# Reading an antibody interface on a HIT domain-containing protein

The target, a HIT domain-containing protein: MCVFCNKINFILENELAGAFYDTSPVNKGHMLIIPKKHKVDYFDLSIEEKIAIDKLLQEGKQLLDEKYQPDAYNIGANCGVDAGQSILHCHIHLIPRYHGDMLEPKGGVRGVIPSKHAY

The starting binder, an antibody Fv: VH: EVKLEESGGGLVQPGGSMKLSCAASGFTLSNIDMNWVRQSPEKGLEWVAEIILIGKYQAIYYAESVKERFTILRDDSKSSVYLQMNSLRAEDTGIYYCSRVAYFKEGGKKYKSFVWGAGTTVTVSS VL: DIQMTQSPTSLSASVGETVTITCRTSENVGYLLTWYQQKQGKSPQVLVYNTDNLEDGVPSRFSGSGSGTQYSLKINSLQPEDFGTYYCQHDYSYPLTFGGGTKLEIK

Backbone model:
């Protein structure tokens, strides 16, 4: 049963995609952006769905900029169980970053394997 | 003047229910974060719950000790936030404060603005 | 949960002295640490937020510092109104835990 296929109260929405707050946020304001249709991961998205998701990424950033003035963002997706995908409905993470939220932020998304974060 | 005023505290038996109010004046419930924090001699200050407000949208987070027993409610027309407390236990006894954080930018620098209420006392006892 | 350990638990000092209160966290909280002052019978009042940002209206004799897992609140030239209890809190991740407090008493 796909939990993201059920009715979700989106904070941002367009024809093909929706955005909502993560229930287990990495940082305050962490959003998830998903296609409305059941697509397993980013590689299953149509070009139209990618455009719709990108528009919500831009709108989400603007909303978070106005409220929290984050210092930076990470955007990412877990595609496949071996990359840590736990819900098999494509969801793109928009993670606001704040000065000091990590002692050594250089490396960024390389930290998906923690021992390889630094370079 | 920006103010928060809690009300609704009092004596209640274990297993009972109580609803606390946090009335805001001098600002609207928009683009702010609000918190419930409680205090007891035994545990000191303890974060209870936070509601993040962005326009008409919200996200709510609870301390594990109160999850599924406490609910934050929002009423924009009364500029108020409530804490519905059910299945109360002796360890829920304390002074309950509401607080607000607003975020803003001035001259390129980021600031926070804090407001705390005076608190309302909840006593859970037989 | 991130544990917040304040030291000392209590402290006696004289007017005019300088004191430092520390807050050690079990995990890195970034710079997302807030210091509160609470006088008996009153609600907590923010002194410093995000480690070293002084809240509006707070005297400049208060200052905060730190990073990672260790933070400090320094009070220069203590005044009679500075006696009370001081708390740290992080807002790095849920739950937003507080320290156990440091009681500052007049000597």

Binder residues carry the prefix H: for the heavy chain or L: for the light chain, and target residues carry none. Numbering is sequential along each chain and follows no antibody scheme. Nothing here has been assayed: the structures and all effects on binding are a model's predictions.

The site has three parts. A stretch from Asn9 to Lys28 presents Ile11 and Tyr21 on strands and Pro25, Asn27 and Lys28 on a loop. A helix bearing Leu63, Lys67 and Tyr68 leads on to Gln69 and Asp71. A further loop runs from Tyr98 to Leu103. The heavy chain starts out covering the strands, the helix and Lys28, while the light chain reaches Pro25, Gly100 and Asp101.

Each step makes one replacement in the best design so far and is judged against that design.

## 1. L:Tyr94→Asn

L:Tyr94→Asn, in CDR-L3, is predicted to be damaging. The tyrosine rests against Pro25, a favorable pairing of an aromatic face with a proline ring. With asparagine, the model cannot place the antibody reliably. A short, polar amide probably offers too little surface to cover the proline.

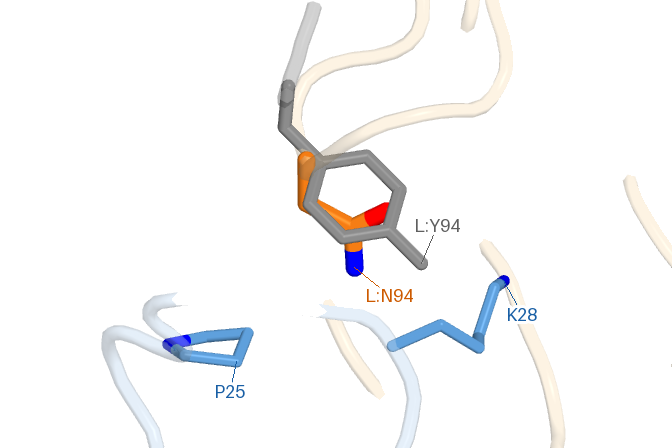
L:Tyr94→Asn beside Pro25 and Lys28, with the old side chain in gray, the new one in orange and target residues in blue. Here and below, any dashes link polar atoms that lie close in one sampled model; the text goes by what most predictions agree on, which may be fewer bonds.

## 2. H:Asp33→Tyr

In CDR-H1, H:Asp33→Tyr underperforms in silico. The aspartate forms salt bridges with Lys28 and Lys67 and a hydrogen bond with Tyr68. The variant yields no trustworthy binding geometry, so its contacts cannot be read. Tyrosine can hydrogen-bond, but it presumably fails to replace the negative charge between the lysines.

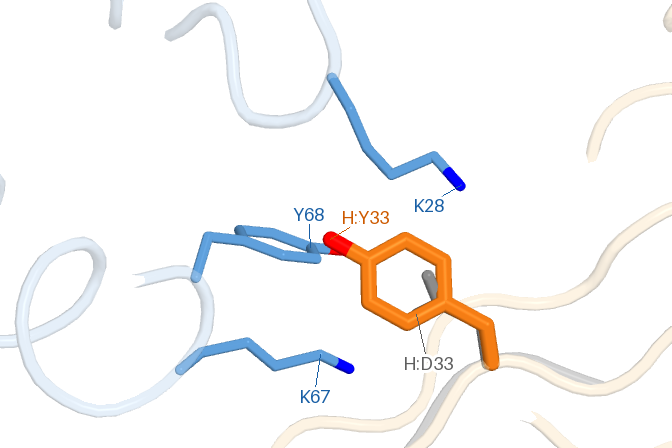
H:Asp33→Tyr laid onto the earlier design's pose, with Lys28, Lys67 and Tyr68.

## 3. H:Ala59→Tyr

The CDR-H2 replacement H:Ala59→Tyr is predicted to be damaging. Alanine's methyl group lies against Tyr21, and with tyrosine in its place the complex becomes uncertain. Where so small a side chain already reaches the target, there may be no room for a ring.

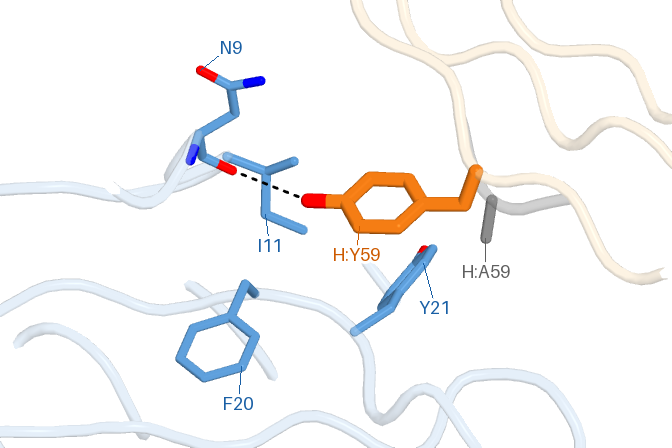
H:Ala59→Tyr with Asn9, Ile11, Phe20 and Tyr21.

## 4. H:Lys110→Tyr

With H:Lys110→Tyr in CDR-H3, the design underperforms in silico. The lysine lies along Gln69, hydrogen-bonds to its backbone and pairs with Asp71. No dependable arrangement emerges for the variant. The likely reason is that a rigid, neutral ring cannot mimic a flexible chain that delivers positive charge to a carboxylate.

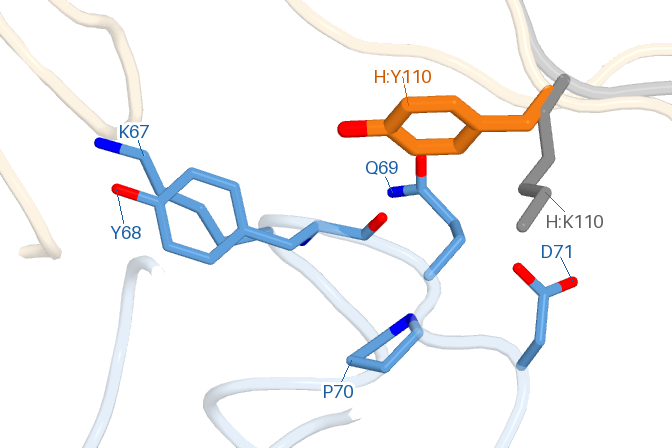
H:Lys110→Tyr superimposed on the earlier design's pose, with the stretch from Lys67 to Asp71.

## 5. H:Asp33→Lys

H:Asp33→Lys, a charge reversal in CDR-H1, is predicted to be damaging. An amine now replaces the carboxylate that paired with Lys28 and Lys67, and the model finds no convincing way to dock the antibody. Repulsion may well compound the loss of the salt bridges.

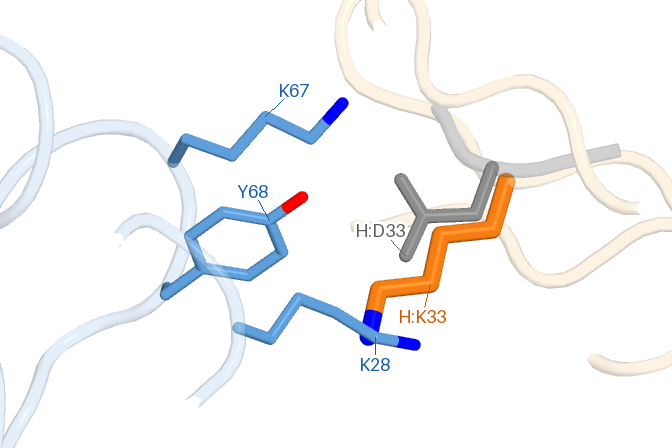
H:Asp33→Lys laid onto the earlier design's pose, near Lys28, Lys67 and Tyr68.

## 6. H:Lys105→Thr

The variant carrying H:Lys105→Thr in CDR-H3 underperforms in silico. The lysine only grazes Gln69, yet threonine leaves the placement of the antibody in doubt. So light a contact does not explain the result. The β-branched threonine might alter the loop's shape.

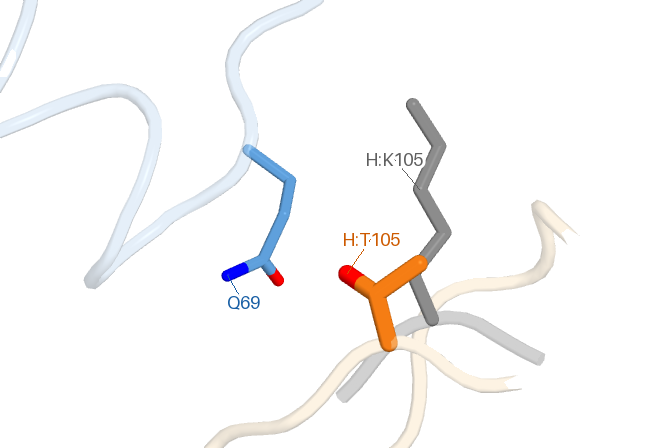
H:Lys105→Thr next to Gln69.

## 7. H:Tyr103→Lys

H:Tyr103→Lys, also in CDR-H3, is predicted to be damaging. This tyrosine both hydrogen-bonds to Lys28 and leans on Tyr68, whereas the variant has no well-determined complex. Lysine lacks the ring, cannot accept a hydrogen bond through its charged amine and probably repels the target's nearby lysines.

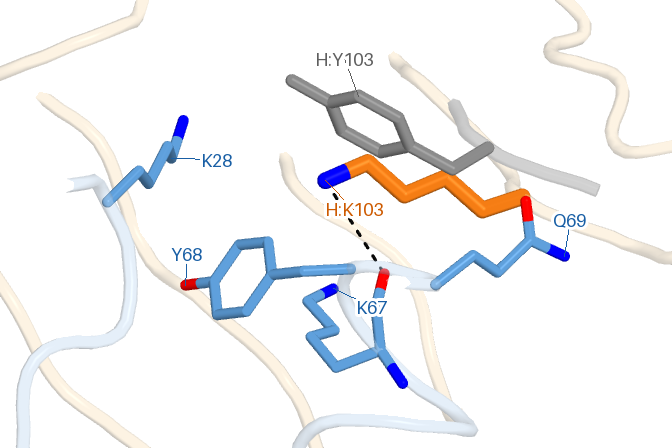
H:Tyr103→Lys among Lys28, Lys67, Tyr68 and Gln69.

## 8. H:Ala102→Val

The CDR-H3 replacement H:Ala102→Val is predicted to be advantageous. Neither residue makes lasting contact with the target, and the gains appear elsewhere: H:Ile54 reaches Ile11, and L:Asn28 hydrogen-bonds to the backbone of Gly100 and Asp101. The effect therefore seems indirect, perhaps because the larger side chain steadies the loop and adjusts how the Fv sits. Valine is carried forward.

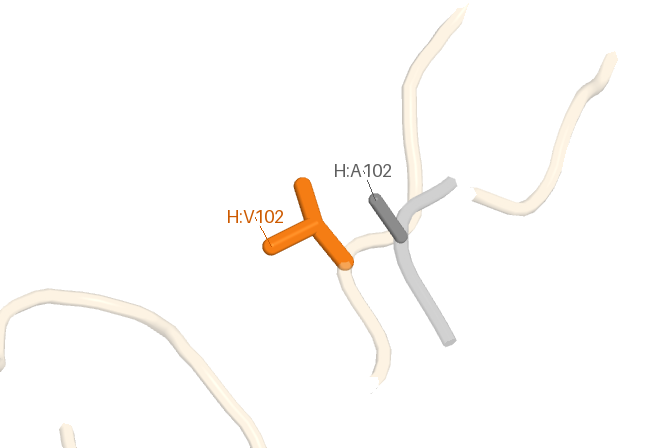
H:Ala102→Val, with no target residue close enough to be drawn.

## 9. H:Phe104→Tyr

H:Phe104→Tyr, in CDR-H3, is predicted to be tolerated, with about the same result as the best design so far. Either ring merely brushes Gln69, and the added hydroxyl apparently finds no useful partner. Phenylalanine stays.

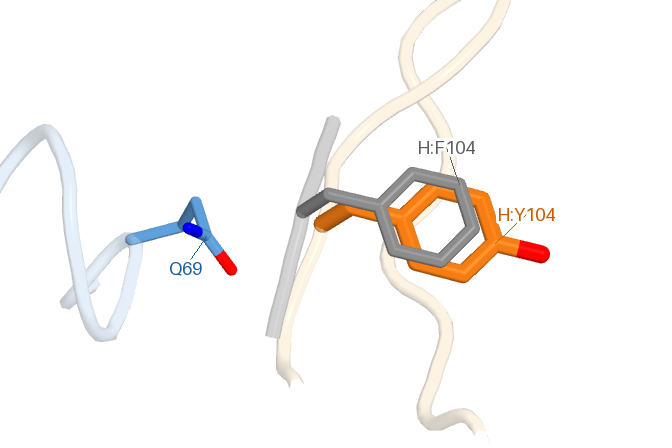
H:Phe104→Tyr next to Gln69.

## 10. L:Tyr94→Met

In CDR-L3, L:Tyr94→Met underperforms in silico. Methionine still touches Pro25, but H:Ile54 leaves Ile11, and the hydrogen bonds from H:Tyr103 to Lys28 and from L:Asn28 to the Gly100 backbone disappear. Taken with the asparagine of step 1, this suggests that greasiness alone is not enough. The flat, rigid ring may help orient the whole antibody.

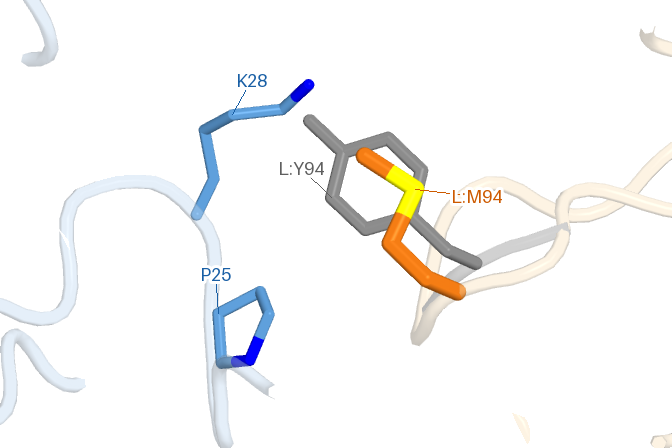
L:Tyr94→Met beside Pro25 and Lys28.

## 11. H:Leu53→Gly

H:Leu53→Gly, in CDR-H2, outperforms the best design so far in silico. This position hydrogen-bonds to Lys67 through its backbone, so the bond survives removal of the side chain. Meanwhile H:Tyr103 trades its hydrogen bond with Lys28 for packing against it. These contacts hardly account for the gain, although glycine's conformational freedom may let the loop settle with less strain. Glycine is kept alongside H:Val102.

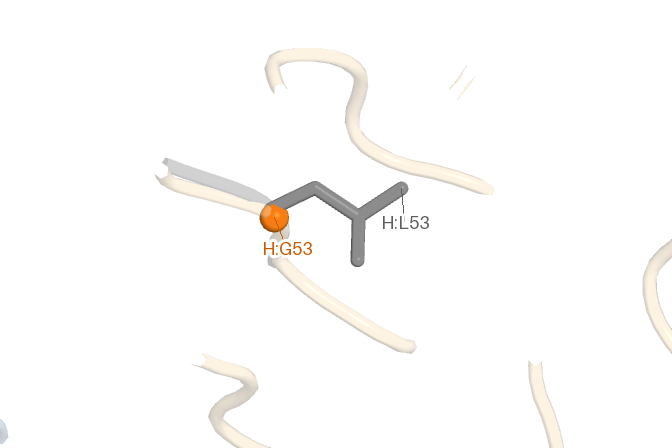
H:Leu53→Gly, with no target residue near enough to be shown.

## 12. H:Tyr57→Arg

H:Tyr57→Arg, further along CDR-H2, is predicted to be damaging. By now the tyrosine spreads over Asn9, Phe10 and Ile11 and hydrogen-bonds to the backbone of Tyr21. Arginine keeps Phe10 and Ile11 and bonds to the Phe10 backbone, but gives up Asn9 and Tyr21. H:Ile54 also loses Ile11 and Lys67, although H:Tyr103 recovers its hydrogen bond to Lys28. A broad ring seems to suit this largely nonpolar patch better than a long, charged chain.

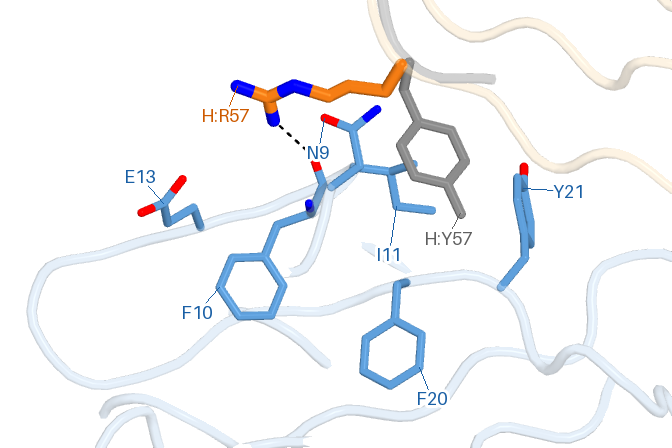
H:Tyr57→Arg with Asn9, Phe10, Ile11, Glu13, Phe20 and Tyr21.

## 13. L:Asn28→Leu

The CDR-L1 replacement L:Asn28→Leu is predicted to be strongly advantageous. Asparagine hydrogen-bonds to the backbone of Gly100 and Asp101, whereas leucine nestles against Asp101, Met102 and Leu103. Around it, L:Leu32 meets Tyr98, L:Tyr92 exchanges its bond to the Asp101 backbone for one to Asn27, and H:Tyr103 again hydrogen-bonds to Lys28.

Exposed hydrogen bonds compete with water and often yield little net benefit. Burying the nonpolar surface of Met102 and Leu103 is plausibly worth more. Leucine joins the two retained heavy-chain replacements.

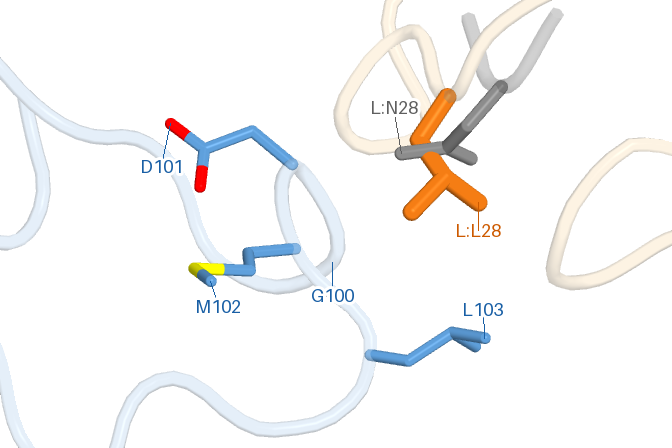
L:Asn28→Leu against Gly100, Asp101, Met102 and Leu103.

## 14. L:Ser93→Asp

With L:Ser93→Asp in CDR-L3, the design underperforms in silico by a wide margin. Serine sits against Asn27, while aspartate only skims Pro25. Both L:Leu32 and L:Tyr92 lose Tyr98, and L:Tyr92 loses a hydrogen bond to the Asp101 side chain. New packing between H:Ile52 and Tyr21 does not compensate. The carboxylate gains no salt bridge despite the nearby Lys28, and the cost of shielding it from water may push the light chain out of position.

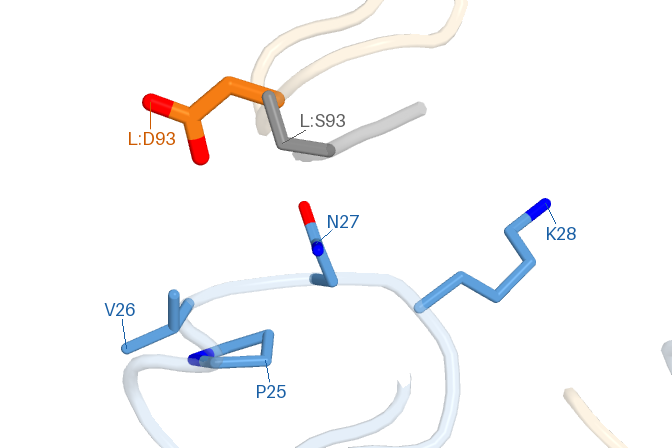
L:Ser93→Asp with Pro25, Val26, Asn27 and Lys28.

## 15. H:Ile52→Pro

H:Ile52→Pro, in CDR-H2, is predicted to be severely damaging. Isoleucine makes only glancing contact with Tyr21, Lys67 and Tyr68, and proline actually packs against Tyr21. However, H:Asp33 loses its salt bridge with Lys28, and H:Tyr57 lifts off Asn9 and Phe10. Proline restricts the backbone and lacks an amide hydrogen, so it probably distorts the loop and displaces more valuable neighbors.

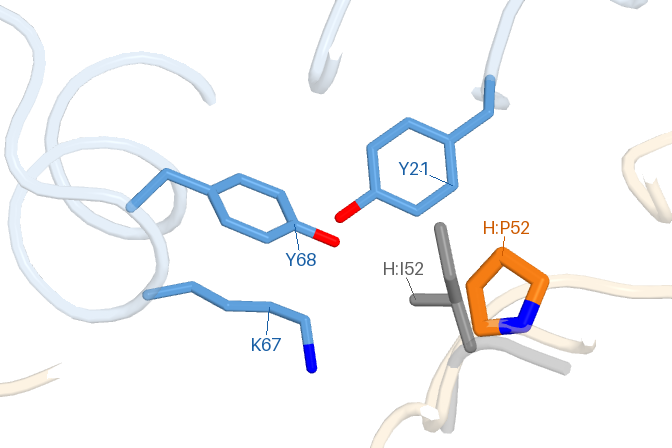
H:Ile52→Pro near Tyr21, Lys67 and Tyr68.

## 16. H:Asp33→Lys

Made this time in the best design so far with its three retained replacements, H:Asp33→Lys underperforms heavily in silico. The CDR-H1 aspartate still engages Lys28, Lys67 and Tyr68, and lysine again leaves the binding mode unresolved. Gains elsewhere apparently cannot make up for reversing this charge.

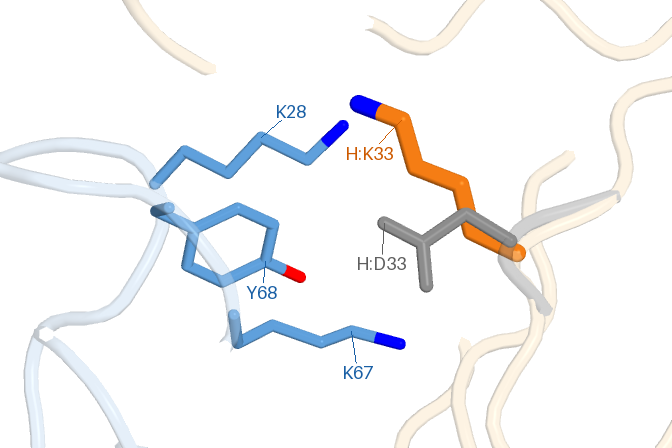
H:Asp33→Lys superimposed on the earlier design's pose, with Lys28, Lys67 and Tyr68.

## 17. H:Asp33→Ser

At the same CDR-H1 position, H:Asp33→Ser is predicted to be highly damaging. Serine hydrogen-bonds to Lys67 but keeps neither the salt bridges nor the bond to Tyr68. L:Asp91 picks up a salt bridge with Lys28, and H:Tyr103 shifts onto Lys67 while losing its bond to Lys28. The H:Gly53 backbone bond to Lys67 and the packing of H:Lys105 on Gln69 also go.

Serine is neither bulky nor positive, so crowding and repulsion cannot explain every result here. The loss common to tyrosine, lysine and serine is the carboxylate, which points to the negative charge itself as the requirement.

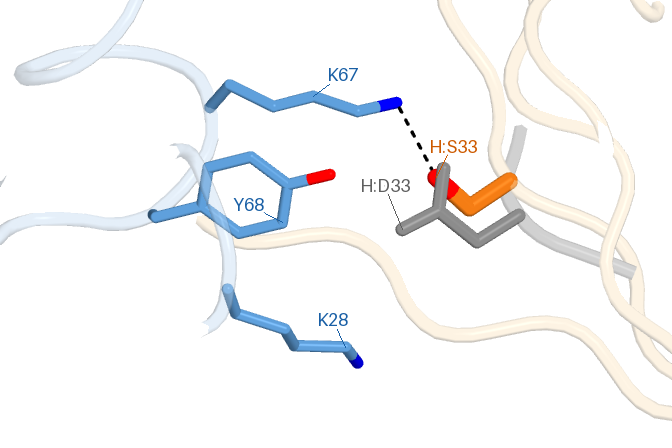
H:Asp33→Ser with Lys28, Lys67 and Tyr68.

## The resulting design

The best design overall is that of step 13, combining H:Ala102→Val, H:Leu53→Gly and L:Asn28→Leu. It far outperforms the starting antibody in silico, and its interface is predicted with confidence.

Its sequence: VH: EVKLEESGGGLVQPGGSMKLSCAASGFTLSNIDMNWVRQSPEKGLEWVAEIIGIGKYQAIYYAESVKERFTILRDDSKSSVYLQMNSLRAEDTGIYYCSRVVYFKEGGKKYKSFVWGAGTTVTVSS VL: DIQMTQSPTSLSASVGETVTITCRTSELVGYLLTWYQQKQGKSPQVLVYNTDNLEDGVPSRFSGSGSGTQYSLKINSLQPEDFGTYYCQHDYSYPLTFGGGTKLEIK

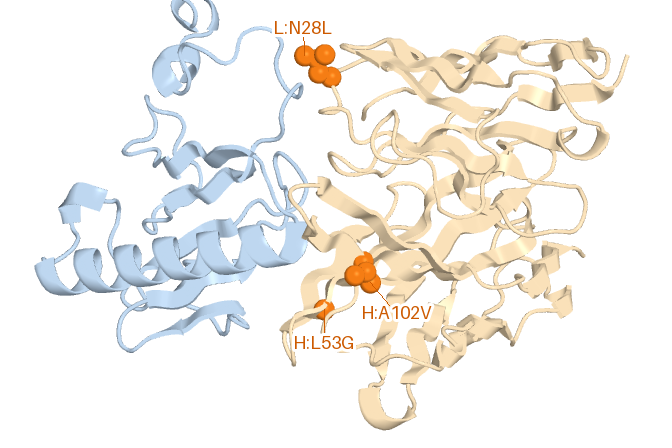
The whole final complex, with the target in pale blue, the binder in pale orange and the side chains that differ from the start as orange spheres.

## What this target wants from a binder

The predictions favor matching charges first. H:Asp33 supplies negative charge between Lys28 and Lys67, with H:Glu50, which was never varied, also pairing with Lys28. H:Lys110 supplies positive charge to Asp71.

Around these, they favor tyrosines: H:Tyr103 at Lys28 and Tyr68, H:Tyr57 across Asn9 to Ile11 and Tyr21, and L:Tyr94 on Pro25. The Met102 and Leu103 patch prefers the nonpolar L:Leu28 to a hydrogen-bonding amide, the largest predicted gain. Small, neutral side chains suit H:Ala59 against Tyr21 and L:Ser93 against Asn27. H:Gly53 and H:Val102 appear to help indirectly, perhaps through loop shape.

The computed outcomes argue against removing the acid at H:33, placing positive charge at H:57 or H:103, adding bulk at H:59 or putting an acid at L:93. They also caution against proline at H:52 and threonine at H:105, where the original residues scarcely meet the target: a light contact does not make a position free to change.